Mutating a minibinder against a bacterial CbrC family protein

The starting design is a 73-residue minibinder that sits mostly against loops of its target, a bacterial CbrC family protein. All structures and binding effects described here come from computation, with no experimental measurement behind them.

Target sequence: MTLPTFKYNPDPISLHVIKKEQTTCPVCEKEREYVYHGPFYTVEDVEGICPWCIKDGSAAKKYNGVFQDDASCDDVDEEKYIDELIYRTPGYRGWQQEYWLSHCGDFCAIVQYVGWKEIEHLEEELTEDIEDICSGGGLTKENLKQWLVNGGYLQGYLFQCVYCNKHRLYIDAS

Starting binder sequence: GLHPERLDKEEYVEFIKKREPEYTEEELEAVFDILRRNYMNKGEGVKISNDGDEPLRRFREFVRKLVEIVRAR

On the binder's second helix, Ile34, Arg37 and Asn38 follow the target loop from Pro39 to Asp45. Binder Tyr39 and Met40 meet another target loop, from Arg93 to Gln97. The third helix lies against target Asp69, Asp70 and Ala71, while binder Leu2 rests among target Gly137, Leu139 and Ile171. This design is the first template, meaning the best design so far, from which each variant is made and against which it is judged.

What does Asn38→Asp do in the binder's second helix? It scores far below the template. Asn38 lies against target Pro39 and Tyr41 and hydrogen-bonds to the backbone of target Phe40, whereas the variant cannot be placed reliably. Aspartate has nearly the same shape, so the likely trouble is its negative charge or its lack of a side-chain hydrogen-bond donor.

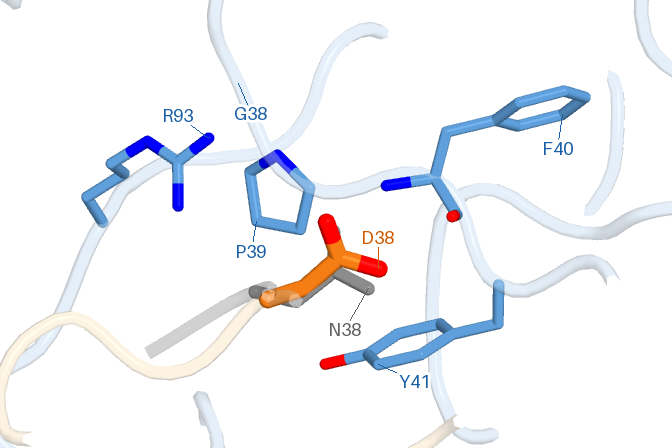
Binder Asn38→Asp, with the old side chain in gray, the new one in orange, and target residues including Pro39, Phe40 and Tyr41 in blue. Dashes in these pictures mark polar contacts in a single prediction; the description keeps to bonds found in a majority of the models.

How does Asn38→Gly/Arg58→Tyr fare? It comes out far behind in the prediction, with no dependable bound arrangement. Glycine removes the Asn38 side chain, and tyrosine cannot reproduce the salt bridge from Arg58, on the binder's third helix, to target Asp75. Either loss could contribute.

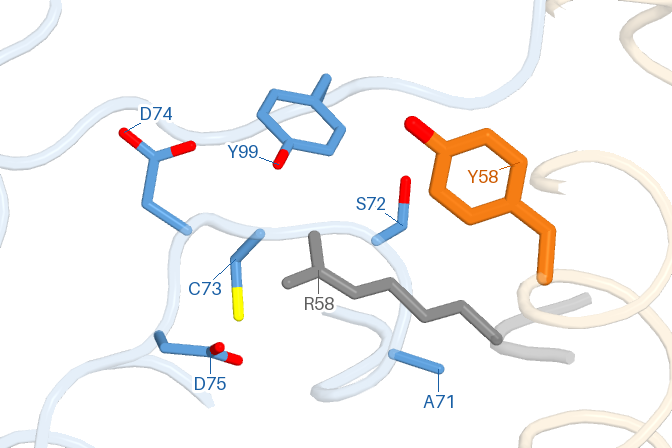
Binder Arg58→Tyr near target Ala71, Cys73 and Asp75.

What follows from Leu2→Lys/Asn38→Lys? The variant is a poorer predicted binder, and its position on the target is uncertain. One lysine replaces a leucine nestled against hydrophobic target Leu139 and Ile171, and the other replaces the compact amide beside target Phe40. A long, charged side chain may suit neither site.

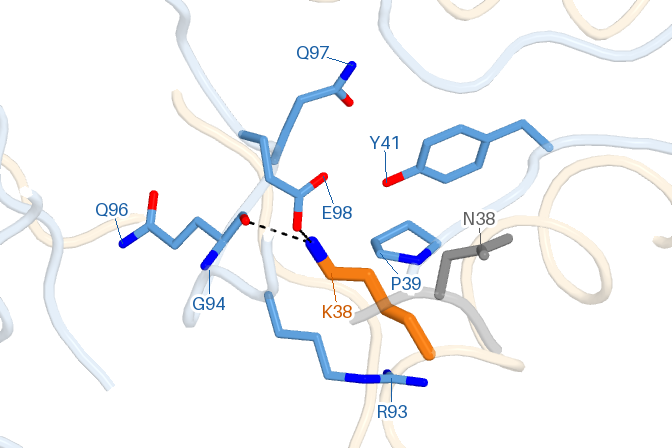
Binder Asn38→Lys with target Pro39, Tyr41 and Arg93.

Where does Leu2→Ala/Tyr39→Phe, a pair of binder loop mutations, land? It scores below the template and yields no trustworthy complex. Alanine has much less surface to offer target Leu139 and Ile171. Phenylalanine keeps the ring that lies against target Gln96 and Gln97 but drops its hydroxyl. Lost packing at binder position 2 is a plausible cause, though the pair leaves this open.

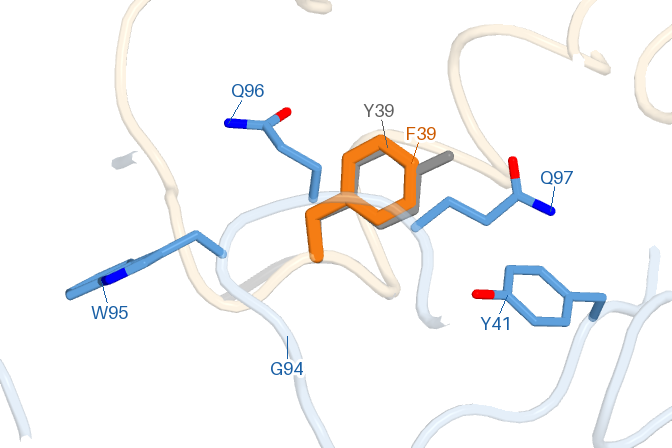
Binder Tyr39→Phe beside target Trp95, Gln96 and Gln97.

What is the effect of Asn38→Phe/Phe59→Leu? It is predicted to be strongly deleterious, and no clear binding mode emerges. Binder Phe59 only grazes target Gln97 in the template, so suspicion falls more on binder position 38, where a bulky ring cannot supply the amide's hydrogen bond. An effect of Leu59 on the binder's fold remains possible.

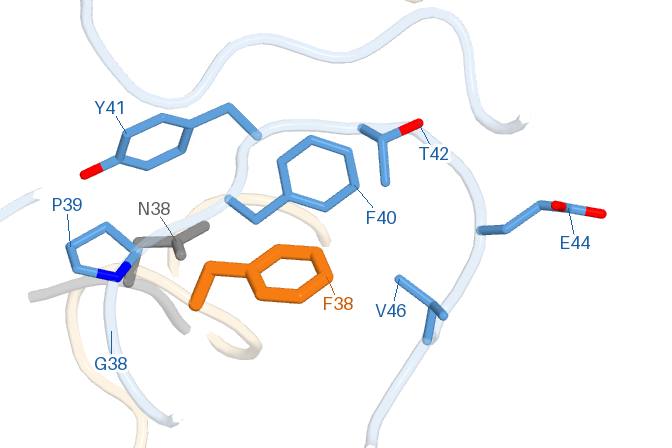
Binder Asn38→Phe near target Pro39, Phe40 and Tyr41.

How does Glu44→Ser/Glu68→Arg compare? It comes out behind in the prediction. Binder positions 44, in a loop, and 68, on the third helix, make no lasting contact with the target before or after, so contacts do not explain the result. Conceivably, a more positive binder is less favorable overall.

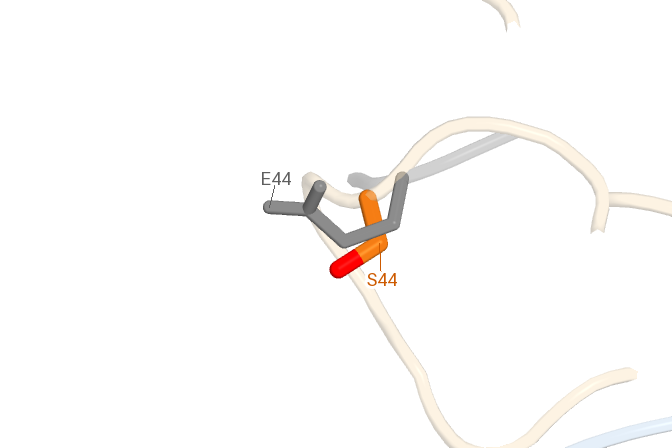
Binder Glu44→Ser, with no target residue near enough to draw.

What happens with Arg58→Leu/Arg73→Val? This is a poorer predicted binder whose placement is unresolved. In the template, Arg58 touches target Ala71, hydrogen-bonds to the backbone of target Cys73 and pairs with target Asp75, while the binder's terminal Arg73 leans on target Val43. Leucine cannot make those polar bonds and valine has a shorter reach, either of which might matter.

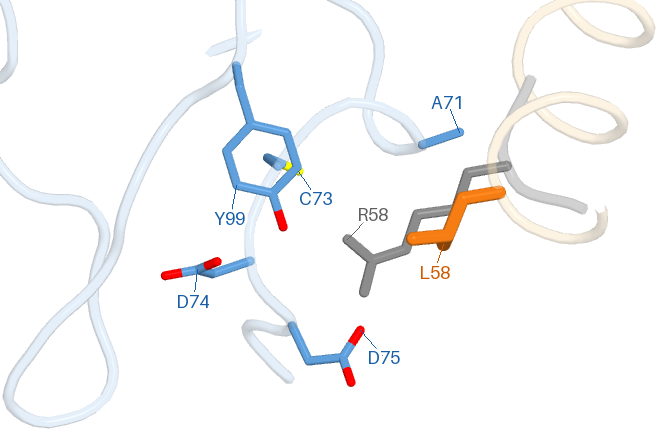
Binder Arg58→Leu with target Ala71, Cys73 and Asp75.

What about Arg58→Gln/Phe59→His, neighbors on the third helix? The pair scores above the template and becomes the new one. Gln58 gives up the salt bridge and only brushes target Asp69, Ala71 and Tyr99, while His59 has no persistent target contact. The salt bridge thus appears dispensable, but these contacts do not account for the gain, and neither mutation can be credited alone.

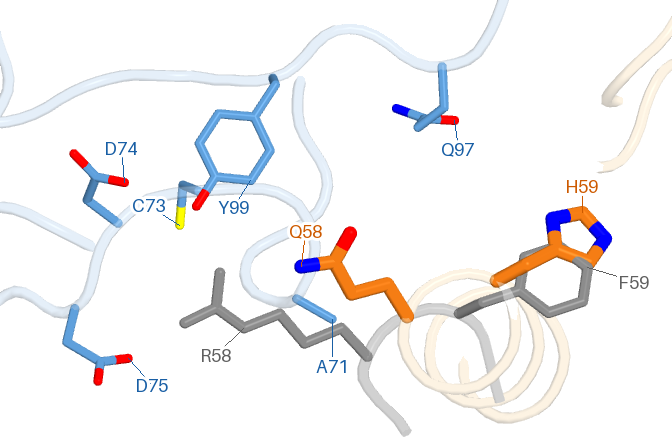
Binder Arg58→Gln/Phe59→His near target Ala71, Asp75, Gln97 and Tyr99.

How does Lys47→Val/Gln58→Asp perform? It is predicted to be about neutral, and the template stays. On the binder's second strand, Val47 still rests against target Gln96 but lacks the lysine's hydrogen bond to the backbone of target Ser174. Asp58 skims target Asp69, Ala71 and Ser72. Binder Leu2, Pro4 and Tyr39 gain packing with target Asp172, Ser174 and Tyr41, respectively, which may offset the lost bond.

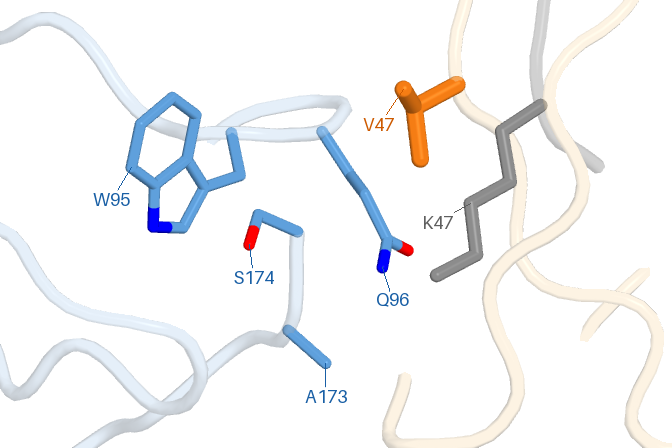
Binder Lys47→Val beside target Gln96 and Ser174.

What does Tyr39→Met do, just past the second helix? It is predicted to be beneficial and is carried forward. The tyrosine lies against target Gln96 and Gln97 and hydrogen-bonds to the latter, whereas methionine makes only light contact with target Arg93 and Trp95. Binder Met40 loses its backbone bond to target Gly94, and binder Leu2 gains contact with target Asp172. A flexible side chain may let the binder settle differently, though the contacts give no clear reason.

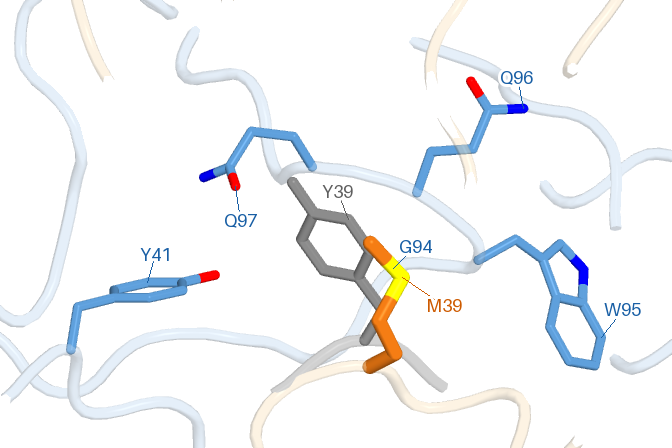
Binder Tyr39→Met with target Trp95, Gln96 and Gln97.

Where does Gly1→Ser/Asn38→Trp stand? It scores far below the template, with no credible fit to the target. Binder Gly1 uses its backbone to hydrogen-bond with target Gln96 and Ala173, a geometry serine might disturb. Tryptophan is probably too large for the asparagine's place by target Pro39 and Tyr41, in keeping with the poor showing of the other replacements there.

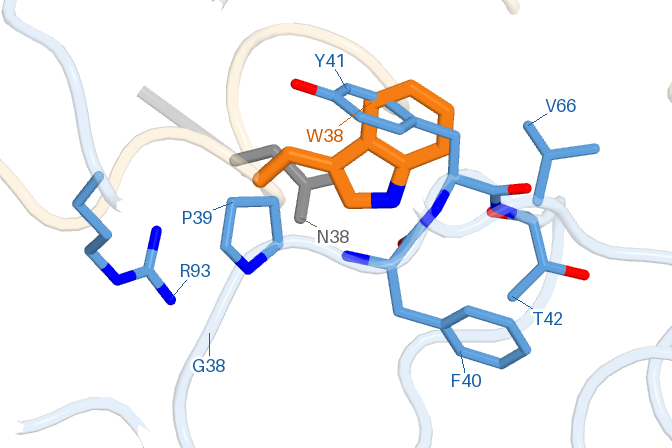
Binder Asn38→Trp, overlaid on the earlier design's pose, with target Pro39, Phe40 and Tyr41.

What comes of Ser49→Val on the binder's second strand? It is a much poorer predicted binder. Both side chains make only glancing contact with target Gln96, but binder Gly1 loses its hydrogen bonds to target Gln96 and Ala173, and binder Leu2 parts from target Ile171. The branched, nonpolar valine seems to unseat the binder's N-terminus, so even a marginal contact position can matter.

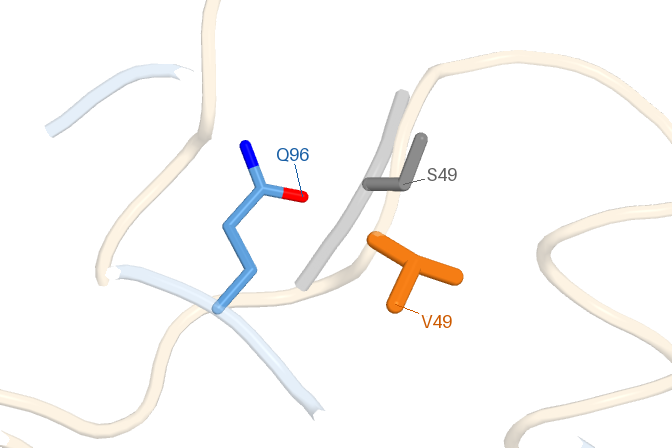
Binder Ser49→Val next to target Gln96.

How does Leu2→Phe/Ile16→Met turn out? It comes out far behind in the prediction. Phe2 keeps contact with target Gly137 and Ile171 but loses target Leu139 and Asp172, and the hydrogen bonds of binder Gly1 disappear. Position 16, on the binder's first helix, has no regular target contact with either side chain. The rigid ring may fit badly, although methionine could add an indirect cost.

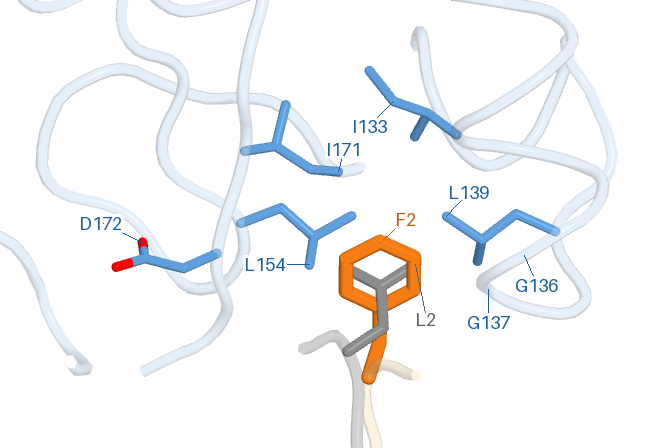
Binder Leu2→Phe among target Gly137, Leu139, Ile171 and Asp172.

What is the result of Arg6→Lys/Arg36→Glu? The variant comes out ahead in the prediction and becomes the template. Neither position, on the binder's first strand and second helix, engages the target steadily before or after. Elsewhere, binder Met40 and Asn41 lose packing with target Gly94 and Trp95, respectively. Contacts leave the gain unexplained; altered charge or interactions within the binder are possibilities.

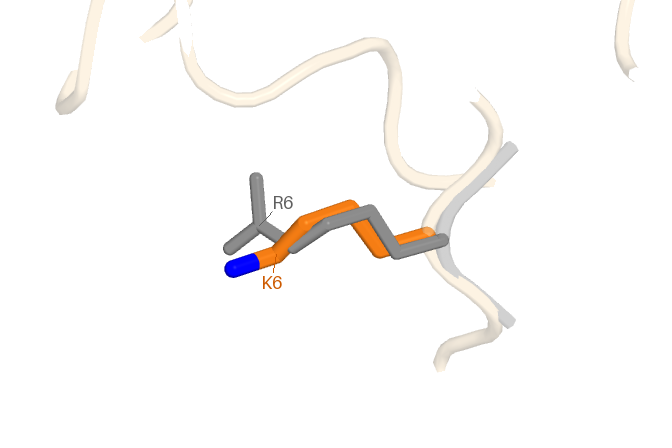
Binder Arg6→Lys, with no target residue within drawing range.

What does Leu2→Phe/Ser49→Val do on this template? It is predicted to be strongly deleterious. Phe2 retains target Gly137 and Leu139 but trades target Ile171 for Leu154 and Ala173, while Val49, like serine, just grazes target Gln96. Binder Gly1 again loses its hydrogen bonds, suggesting that the ring's new packing cannot make up for a disturbed terminus.

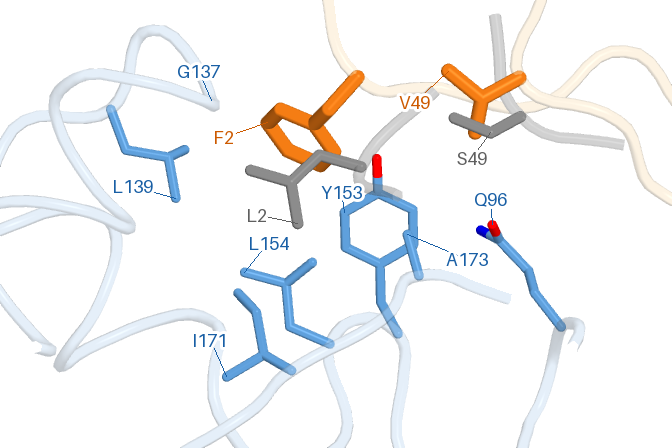
Binder Leu2→Phe/Ser49→Val with target Gln96, Leu139, Leu154 and Ile171.

And how does Leu2→Phe fare alone? It scores below the template. Leucine's packing against target Gly137, Leu139 and Ile171 gives way to no sustained contact, and binder Gly1 loses its bonds to target Gln96 and Ala173. This isolates a cost of phenylalanine and implies that the site selects for shape as well as hydrophobicity.

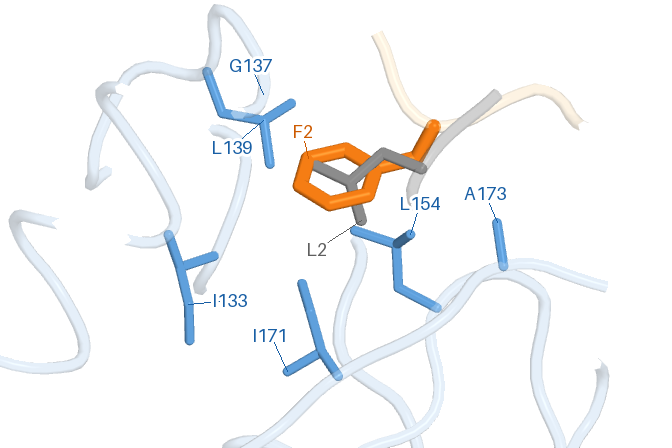
Binder Leu2→Phe near target Gly137, Leu139 and Ile171.

The best design overall carries Arg6→Lys/Arg36→Glu/Tyr39→Met/Arg58→Gln/Phe59→His. It scores far above the starting design, and its interface is predicted with confidence.

Final binder sequence: GLHPEKLDKEEYVEFIKKREPEYTEEELEAVFDILERNMMNKGEGVKISNDGDEPLRQHREFVRKLVEIVRAR

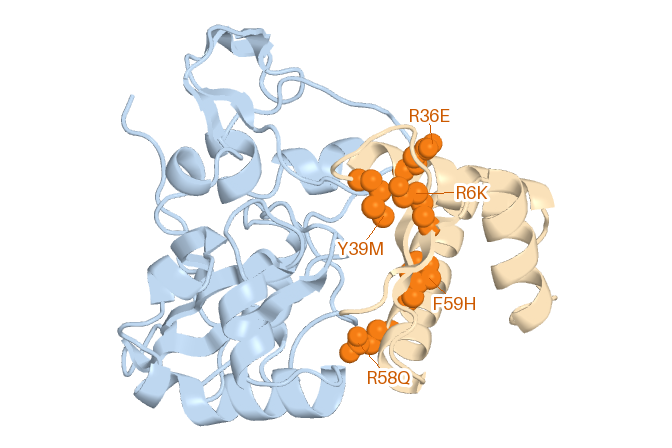
The final complex, with the target in pale blue, the binder in pale orange and the side chains that differ from the start as orange spheres.

Against this target, the predictions favor a small, neutral amide at binder position 38, where asparagine bonds to the backbone of target Phe40 beside Pro39 and Tyr41. They also favor an undisturbed N-terminus, with binder Gly1 bonded to target Gln96 and Ala173, an aliphatic Leu2 against target Leu139 and Ile171, and a small serine at binder position 49.

Other contacts persist from start to finish, though no mutation tests them. Hydrophobic binder Ile34 and Phe62 meet target Tyr41, binder Met40 lies against target Arg93 and Trp95, and positively charged binder Arg37 and Lys65 pair with target Asp45 and Asp70, respectively.

Within the binder, the predictions prefer methionine to tyrosine at 39, need no positive charge at 58, and support Gln58 with His59 and Lys6 with Glu36 as pairs. They disfavor replacing Asn38, even with the similar aspartate, and placing phenylalanine at 2 or valine at 49, each of which costs the N-terminus its modelled hydrogen bonds to the target.